Student: The target is the catalytic domain of a resolvase/invertase-type recombinase from Actinomycetes: MTSAGTAQETAAAQAAAGPAAAVLYVCAERGKLNPTLAEERAEEEGRALAQQHGLTITDTVRDEYGEPEPCLRVGWQRVRQLAQSGAAAVVITRWPTCIAPESSRELRYREIRWLQEHGVRVRYSWAPLAQSGGEAR

The starting design is a 90-residue minibinder: QKKLSEKEIAREIRKILSKIVDEFAKNIVKAFRRKVLGLPLEEPENEPTPKERIAMRFQEFVRKLADQLIIILQKALILVYKVYLKIKSQ

Here is the predicted structure of the unmutated complex.
Amino acid sequence: MTSAGTAQETAAAQAAAGPAAAVLYVCAERGKLNPTLAEERAEEEGRALAQQHGLTITDTVRDEYGEPEPCLRVGWQRVRQLAQSGAAAVVITRWPTCIAPESSRELRYREIRWLQEHGVRVRYSWAPLAQSGGEAR
Amino acid sequence: QKKLSEKEIAREIRKILSKIVDEFAKNIVKAFRRKVLGLPLEEPENEPTPKERIAMRFQEFVRKLADQLIIILQKALILVYKVYLKIKSQ
């Protein structure tokens, strides 16, 4: 076993994903007055968060709101693939119910933990409480 | 110097309103959490308590209201601007 190969592979994985690489996940409930506003603001807020933290959004992934199980959504499946491949270090989404509603919050905790196990953090772009190093919940 | 289309003006108004409304909305969420529920202004590290779940539901409600308020204020400001232009052109 060569330590140079292992260190090089680890550095390449970090460089490929980079601490700056992010996936923007948009899954917002459509309102009556302006059906696309929540999705538009989610994208605007996510890009602003990325800029503030020096993140580069390499993929924007969308799902229609409604399915509480994230793994049944095509877009969230893509988010998981990007995490597994090492292509992303951060998932940006507007707020926790974009991943799973409060009635299914155990599914959200499962997905956040799964992402953490793959080296991927979740950041919420509409967040009234400070997130200066804590885990997203 | 630079002429902005009506759509570009509407977008700039929404950007400004978003900053103002979101700041106000986030402060309301924090005030409710601290002063009504007696909760800290930190993300919970453990499973949410019933009070924390109430706080989360209130936060969701406020987020949705903020979106609606931005729509209403944007429409109102665009209308005021159009009236101003009509009066000025007379």
């Amino acid at each position: 076993m060569t330590s140079a190969g292992t260190a090089q592979e680890t550095a390449a994985a970090q460089a490929a994903a980079g601490p700056a690489a992010a996936v923007l996940y948009v899954c917002a409930e459509r309102g009556k007055l302006n059906p696309t506003l929540a999705e538009e603001r989610a994208e605007e807020e996510g890009r602003a968060l990325a800029q503030q933290h020096g993140l580069t959004i390499t993929d924007t992934v969308r799902d229609e709101y409604g399915e509480p199980e994230p793994c049944l959504r095509v877009g969230w499946q893509r988010v998981r693939q990007l995490a597994q491949s090492g292509a992303a270090a951060v998932v940006i989404t507007r707020w926790p119910t974009c991943i799973a509603p409060e009635s299914s919050r155990e599914l959200r905790y499962r997905e956040i933990r799964w992402l953490q196990e793959h080296g991927v953090r979740v950041r919420y772009s509409w967040a009234p409480l400070a997130q200066s190093g804590g885990e997203a919940r | 110097q630079k002429k902005l289309s009506e759509k570009e003006i509407a977008r700039e108004i929404r950007k400004i309103l978003s900053k103002i409304v979101d700041e106000f909305a986030k402060n309301i969420v924090k005030a409710f959490r601290r002063k009504v529920l007696g909760l800290p202004l930190e993300e919970p590290e453990n499973e949410p308590t019933p009070k924390e779940r109430i706080a989360m539901r209130f936060q969701e409600f406020v987020r949705k209201l903020a979106d609606q308020l931005i729509i209403i204020l944007q429409k109102a400001l665009i209308l005021v601007y159009k009236v101003y232009l009509k009066i000025k052109s007379q």

Where do they meet?

Tutor: Two binder helices and their connecting loop cover a site that includes the target's helical Leu37, Arg41 and Glu44, its Arg94 and Trp95, and its loop from Trp126 to Gln131. All structures and binding effects here are computed predictions, not laboratory measurements.

Student: Binder Arg33, in the first helix, rests against target Leu129. What does Arg33→Tyr do?

Tutor: It is predicted to strengthen binding and becomes the current lead. Tyr33 still touches that leucine, while binder Leu41 joins the contact and the backbones of binder Leu41 and Glu43 hydrogen-bond with target Ala130. An aromatic ring probably suits this nonpolar spot and helps the binder's loop settle.

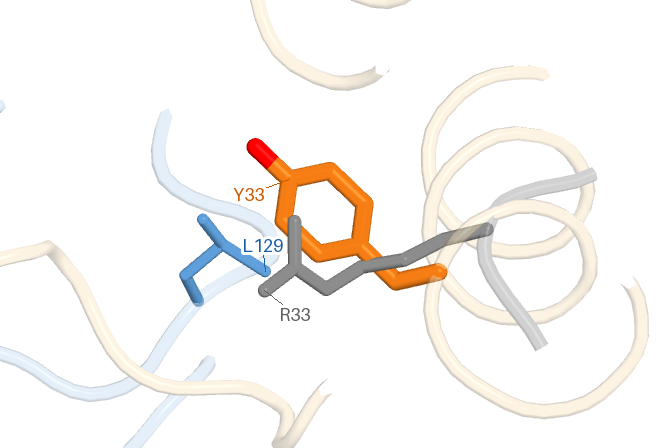
Arg33→Tyr beside target Leu129, with the old side chain gray, the new one orange and target residues blue. Only one of the repeated predictions is pictured each time, with dashes for its possible hydrogen bonds; the text counts only contacts that most of the models share.

Student: Next is Arg14→Tyr + Pro48→Lys. Arg14, in the first helix, touches target Leu37 and forms salt bridges with Glu40 and Glu44. Pro48, in the loop, contacts target Arg105 and Tyr109.

Tutor: The modelled interface improves, and both substitutions enter the current lead. Tyr14 lies against target Arg41 and Glu44 and hydrogen-bonds to each, whereas Lys48 finds no lasting partner. Tyrosine's combination of ring and hydroxyl may suit that charged pair, but neither substitution can take sole credit.

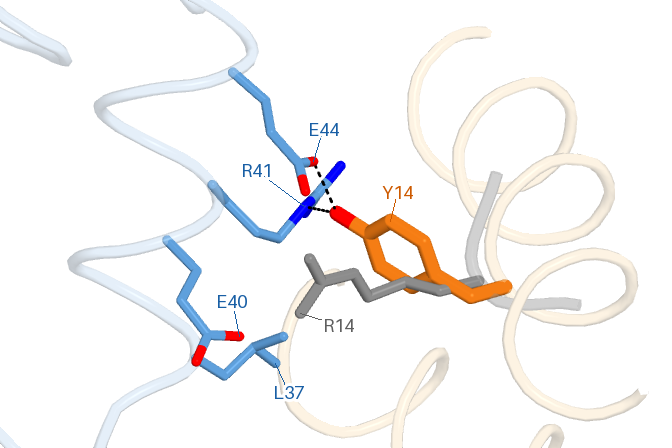
Arg14→Tyr with target Leu37, Glu40, Arg41 and Glu44.

Student: What if Tyr14→Asp replaces that ring against target Arg41 and Glu44?

Tutor: It is predicted to destabilize the complex greatly. The packing and hydrogen bonds disappear, and Asp14 sits near target Glu44, which probably repels it.

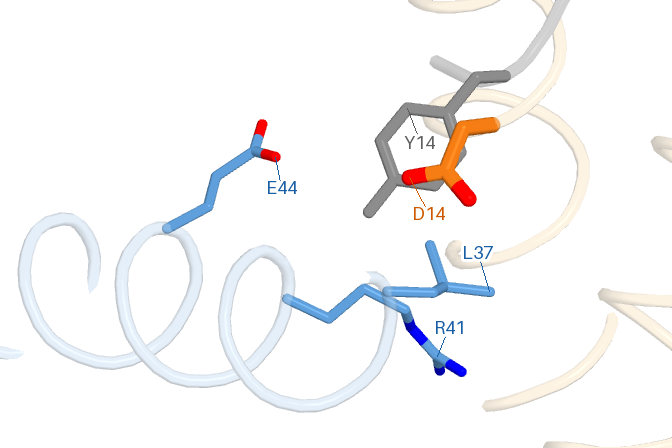
Tyr14→Asp with target Leu37, Arg41 and Glu44.

Student: And Lys26→Arg + Glu43→Asp? Lys26, in the first helix, lies on target Trp126 and Pro128, and the loop's Glu43 on target Tyr124, Leu129 and Gln131.

Tutor: That variant ranks far lower. Arg26 retains only the proline contact, Asp43 merely grazes the target, and binder Asp22 loses its hold on target Trp126. Aspartate may be too short, though the arginine could also be responsible.

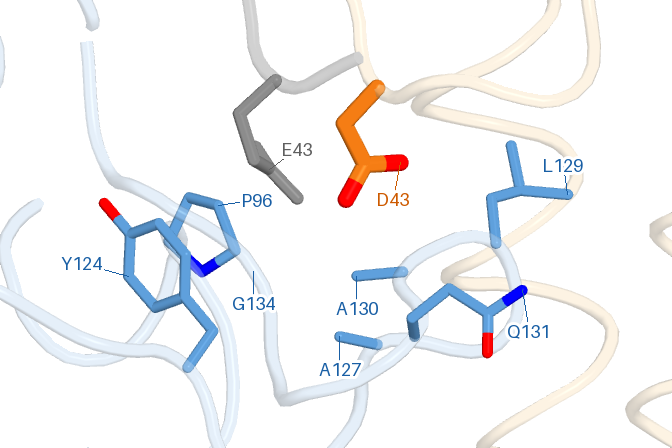
Glu43→Asp amid target residues including Tyr124, Leu129 and Gln131.

Student: Pro44, in the binder's loop, only brushes target Tyr109. How does Pro44→Tyr fare?

Tutor: It is expected to hurt badly. Tyr44 makes just glancing contact with target residues 126 to 128, binder Leu41 loses its backbone hydrogen bond, and binder Glu43 leaves target Tyr124 and Leu129. Proline's rigidity probably positions these neighbors.

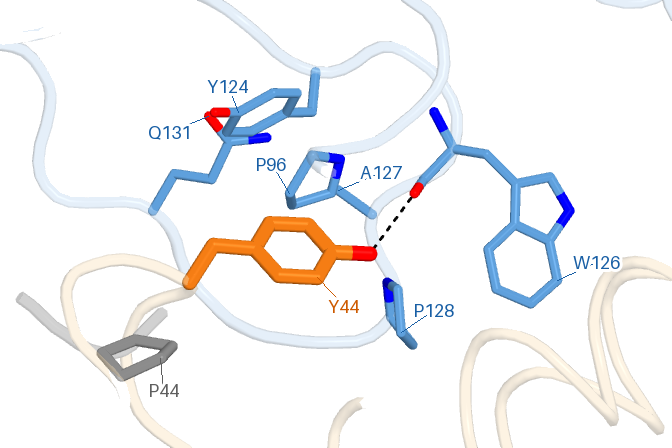
Pro44→Tyr near target Trp126, Ala127 and Pro128, with the old binder laid onto the new pose.

Student: Consider Glu43→Ile + Asn46→Met, both in the loop. Glu43 contacts target Tyr124, Leu129 and Gln131, while Asn46 hardly reaches target Tyr109.

Tutor: The modelled interface deteriorates sharply. Ile43 keeps target Tyr124 and Leu129 and has a backbone hydrogen bond to Ala130, but misses Gln131. Met46 settles on target Tyr109, and binder Glu47 leaves target Arg105. These mixed changes don't explain so large a drop.

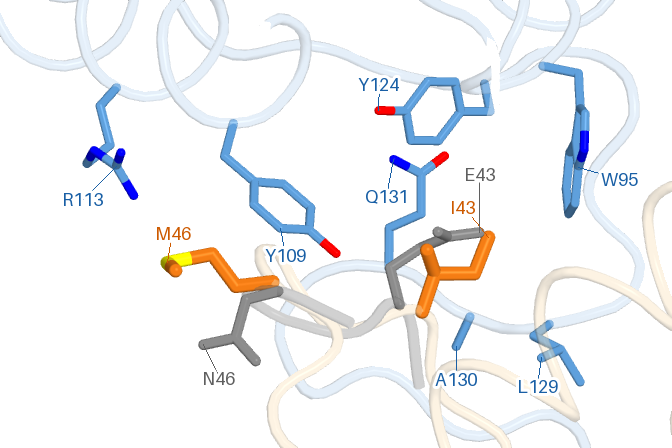
Glu43→Ile + Asn46→Met amid target residues including Tyr109, Tyr124, Leu129 and Gln131.

Student: What about Tyr14→Glu, where the tyrosine hydrogen-bonds to target Arg41 and Glu44?

Tutor: Binding is predicted to weaken substantially. Glu14 reaches target Leu37 but loses both bonds and lies near Glu44. As with aspartate, like charges probably add to the cost of losing the ring.

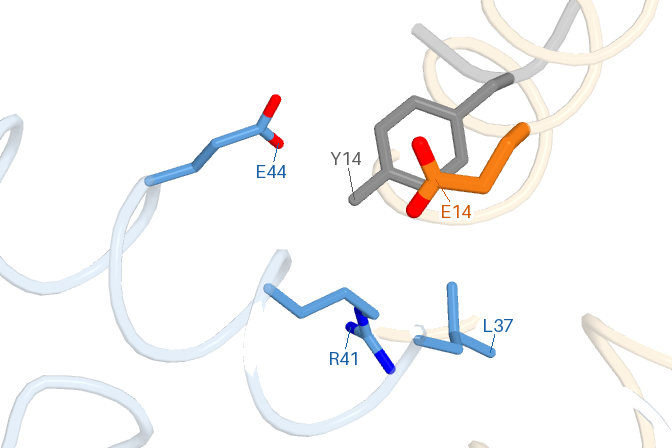
Tyr14→Glu beside target Leu37, Arg41 and Glu44.

Student: Asn46 has just that faint contact with target Tyr109. What happens with Asn46→Glu?

Tutor: It ranks about level, and the current lead stays. Glu46 rests on target Tyr109 and forms a salt bridge with Arg113, while binder Glu47 leaves target Arg105. The gains and losses may cancel, and exposed salt bridges often contribute little.

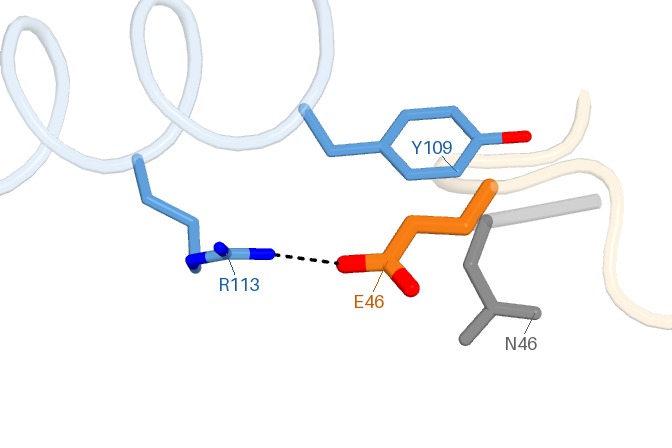
Asn46→Glu with target Tyr109 and Arg113.

Student: Now Lys26→Arg + Leu41→Ala. Lys26 covers target Trp126 and Pro128; Leu41, in the loop, meets target Leu129 and pairs backbones with Ala130.

Tutor: The pair is predicted to destabilize the complex severely, and the binder shifts. Arg26 trades target Trp126 for a hydrogen bond to the Ser125 backbone. Ala41 loses both of the leucine's contacts, its backbone bonding to target Ser132 instead. Lost nonpolar packing is a plausible cause at either position.

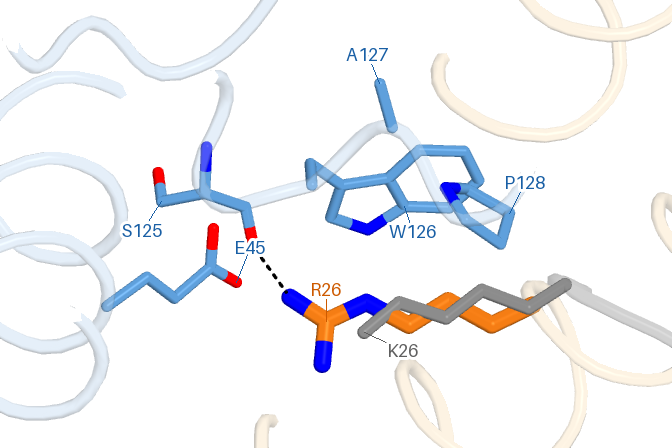
Lys26→Arg near target Ser125, Trp126 and Pro128.

Student: And Leu41→Ser + Arg63→Glu? Leu41 holds target Leu129 and Ala130, and Arg63, in the second helix, lies against target Trp95 and Trp126.

Tutor: This ranks much lower, with a shifted pose. Ser41 scarcely touches target Leu129. Glu63 gains a salt bridge with target Arg94 and a hydrogen bond to Trp95, but abandons Trp126. The new polar bonds apparently cannot replace the lost packing.

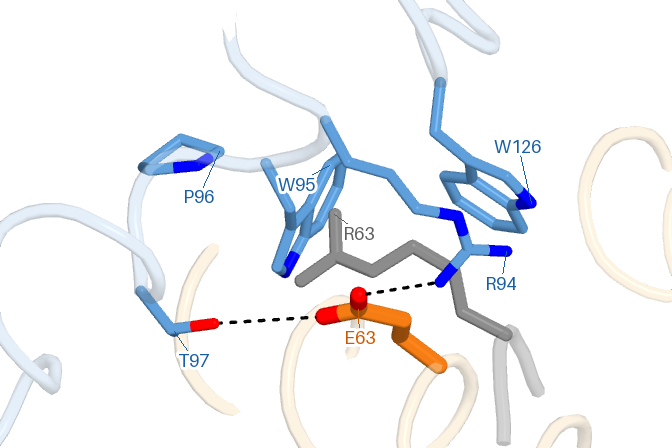
Arg63→Glu amid target residues including Arg94, Trp95 and Trp126.

Student: Asp22, in the first helix, forms a salt bridge with target Arg41, packs against and hydrogen-bonds to Trp126, and sits near Glu45. What does Asp22→Asn do?

Tutor: It is expected to hurt a great deal. Asn22 keeps the tryptophan contacts, but the salt bridge goes, the binder moves, and Tyr14 loses its hydrogen bonds. Since the side chains are similar in size, the negative charge probably matters, despite target Glu45 nearby.

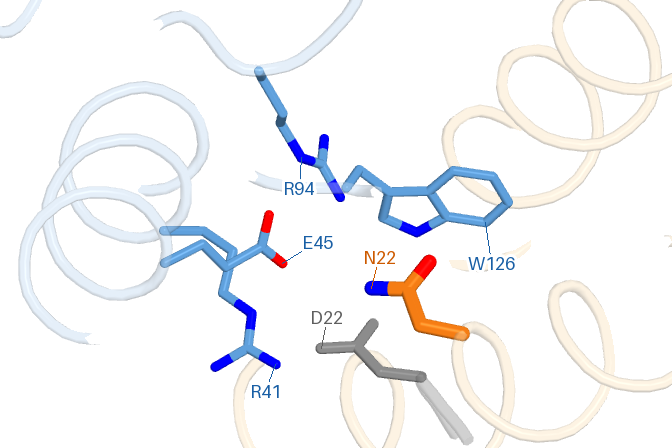
Asp22→Asn with target Arg41, Glu45, Arg94 and Trp126.

Student: Next, Glu47→Asp + Glu60→Val. The loop's Glu47 touches target Arg105, forms a salt bridge with Arg108 and hydrogen-bonds to Tyr109. Glu60, in the second helix, skims target Thr97 and Glu102.

Tutor: The modelled interface deteriorates markedly. Asp47 switches its salt bridge to target Arg105 and loses the hydrogen bond, while Val60 barely meets the target. Shorter reach at 47 could be responsible, as could valine's poor fit in helices.

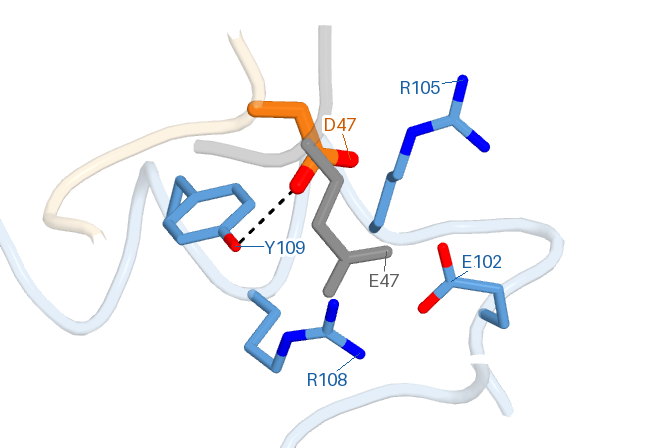
Glu47→Asp with target Glu102, Arg105, Arg108 and Tyr109.

Student: What of Tyr33→Arg + Arg63→His? Tyr33 touches target Leu129, and Arg63 target Trp95 and Trp126.

Tutor: Predicted binding weakens greatly, and the pose changes. Arg33 still meets target Leu129, but binder Leu41 loses its backbone bond. His63 keeps target Trp95 and hydrogen-bonds to Arg94, leaving Trp126. Reversing the earlier gain at 33 probably contributes, and histidine may be too short to span both tryptophans.

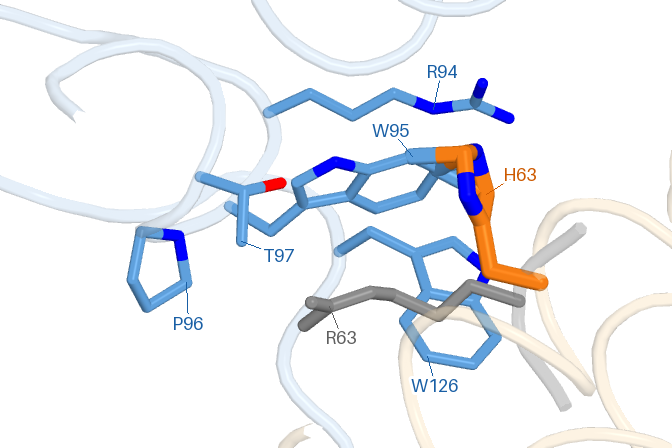
Arg63→His amid target residues including Arg94, Trp95 and Trp126.

Student: Then Tyr14→Arg + Lys64→Arg. Tyr14 bonds to target Arg41 and Glu44, and Lys64, in the second helix, forms a salt bridge with target Glu29.

Tutor: The predicted stability is essentially unchanged, so the current lead remains. Arg14 recovers target Leu37 and its salt bridges with Glu40 and Glu44, and Arg64 preserves the bridge to target Glu29. Arginine seems a workable alternative at 14, another reason not to credit the earlier gain to tyrosine alone.

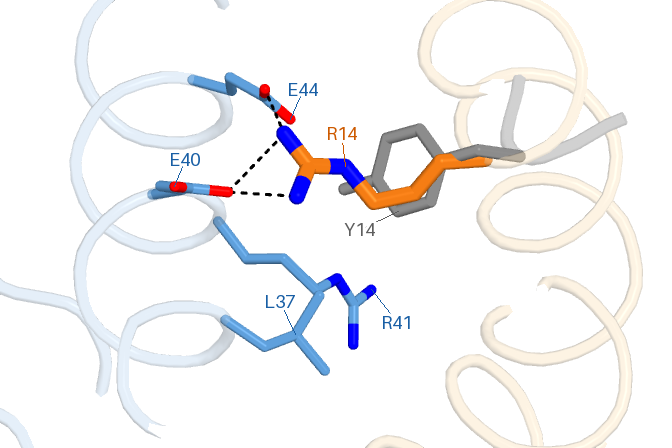
Tyr14→Arg with target Leu37, Glu40, Arg41 and Glu44.

Student: How about Asp22→Arg + Met56→Leu? Asp22 links target Arg41 and Trp126, while Met56, in the second helix, rests on target Pro96.

Tutor: The variant ranks far lower. Arg22 forms a salt bridge with target Glu45 but faces the positive Arg41, and Leu56 loses the proline, only brushing target Trp95. This fits a need for negative charge at 22, though the leucine may contribute.

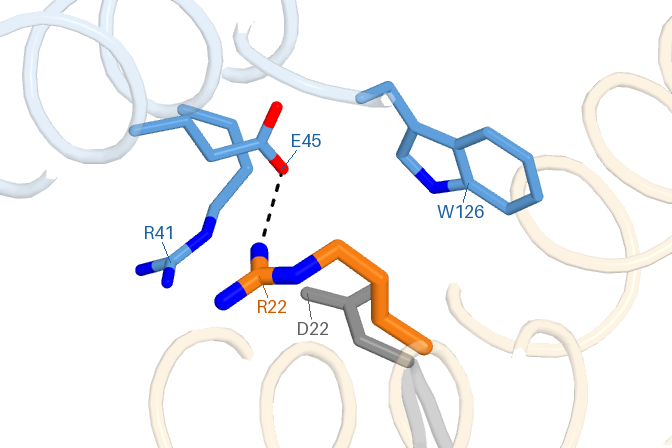
Asp22→Arg with target Arg41, Glu45 and Trp126.

Student: And Ala25→Ile + Glu43→Ile? Ala25, in the first helix, sits against target Trp126, and Glu43 against target Tyr124, Leu129 and Gln131.

Tutor: Together they are expected to hurt considerably. Ile25 still touches target Trp126, and Ile43 exchanges target Gln131 for Trp95. The contacts offer no clear explanation, although every replacement of Glu43 so far gives up the glutamine.

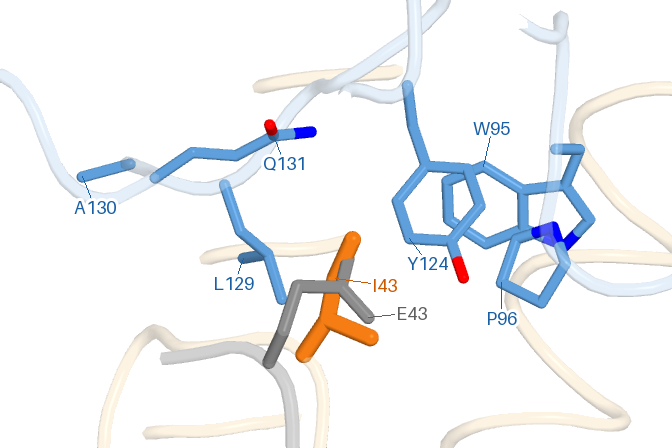
Glu43→Ile amid target residues including Trp95, Tyr124, Leu129 and Gln131.

Student: Take Asp22→Ser + Ile71→Phe. Asp22 engages target Arg41 and Trp126; Ile71, in the second helix, contacts target Leu33, Asn34 and Leu37.

Tutor: They are predicted to destabilize the complex strongly. Ser22 has no salt bridge and hardly touches target Trp126, while Phe71 loses target Leu33. The missing charge is again a likely cause, so the phenylalanine's own effect is uncertain.

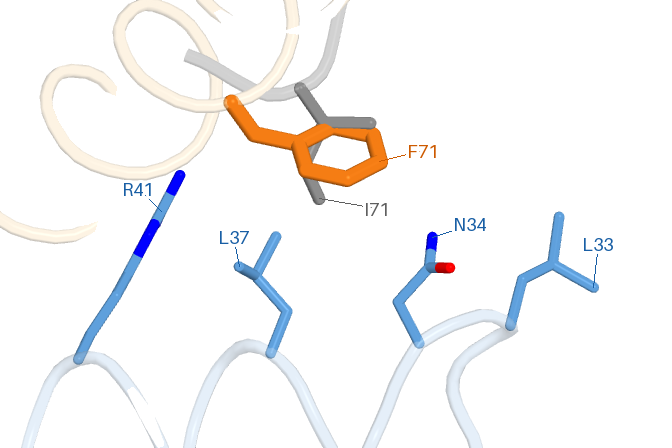
Ile71→Phe with target Leu33, Asn34, Leu37 and Arg41.

Student: Asp67, in the second helix, forms salt bridges with target Arg41 and Arg94. What does Asp67→Pro do?

Tutor: It ranks far lower, and the prediction cannot place the binder reliably. Proline removes the charge and lacks the backbone hydrogen a helix needs, so it probably disrupts both the salt bridges and the helix.

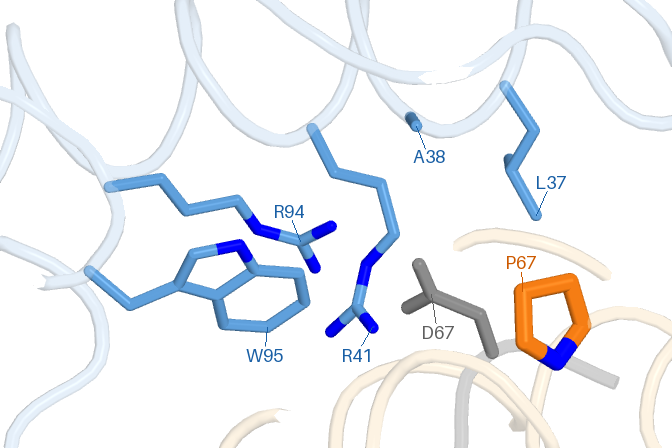
Asp67→Pro near target Arg41 and Arg94, with the variant laid onto the earlier design's pose.

Student: Tyr14→Phe removes the hydroxyl from the ring lying against target Arg41 and Glu44. How does it fare?

Tutor: Binding is predicted to weaken sharply. Phe14 loses both the hydrogen bonds and the packing, only grazing target Leu37. The hydroxyl apparently holds the ring against this charged patch.

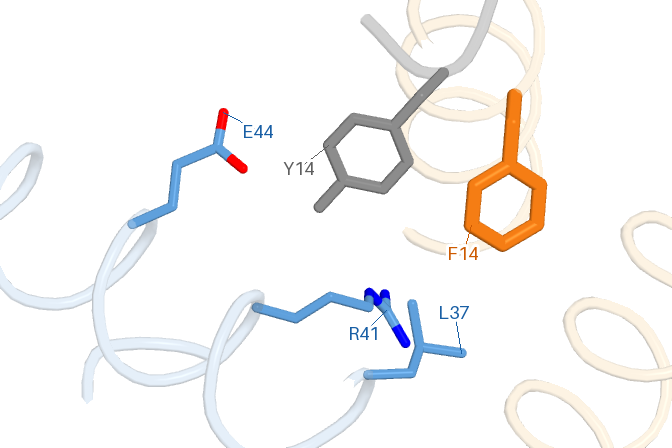
Tyr14→Phe with target Leu37, Arg41 and Glu44.

Student: Which design is best overall?

Tutor: The one carrying Arg14→Tyr + Arg33→Tyr + Pro48→Lys, which ranks far above the start and has a confidently predicted interface: QKKLSEKEIAREIYKILSKIVDEFAKNIVKAFYRKVLGLPLEEPENEKTPKERIAMRFQEFVRKLADQLIIILQKALILVYKVYLKIKSQ

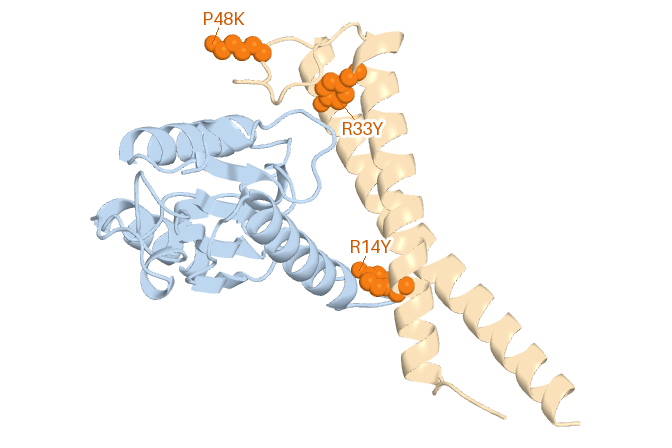
The final complex, with the target pale blue, the binder pale orange and side chains that differ from the start as orange spheres.

Student: So what does this target want from a binder?

Tutor: The predictions favor aspartates at binder positions 22 and 67, facing target Arg41 and, for 67, Arg94. At 14 they favor a long side chain that can hydrogen-bond to target Glu44, either tyrosine or apparently arginine. Around target Leu129, they favor tyrosine at 33 and a loop that keeps Pro44, allowing backbone pairing with target Ala130.

Evidence from paired substitutions is less certain, but supports keeping Leu41 beside target Leu129, Lys26 and Arg63 against target Trp126, and the long glutamates at 43 and 47. The predictions argue against acids or phenylalanine at 14, neutral or positive residues at 22, proline at 67, and trading established packing for extra salt bridges.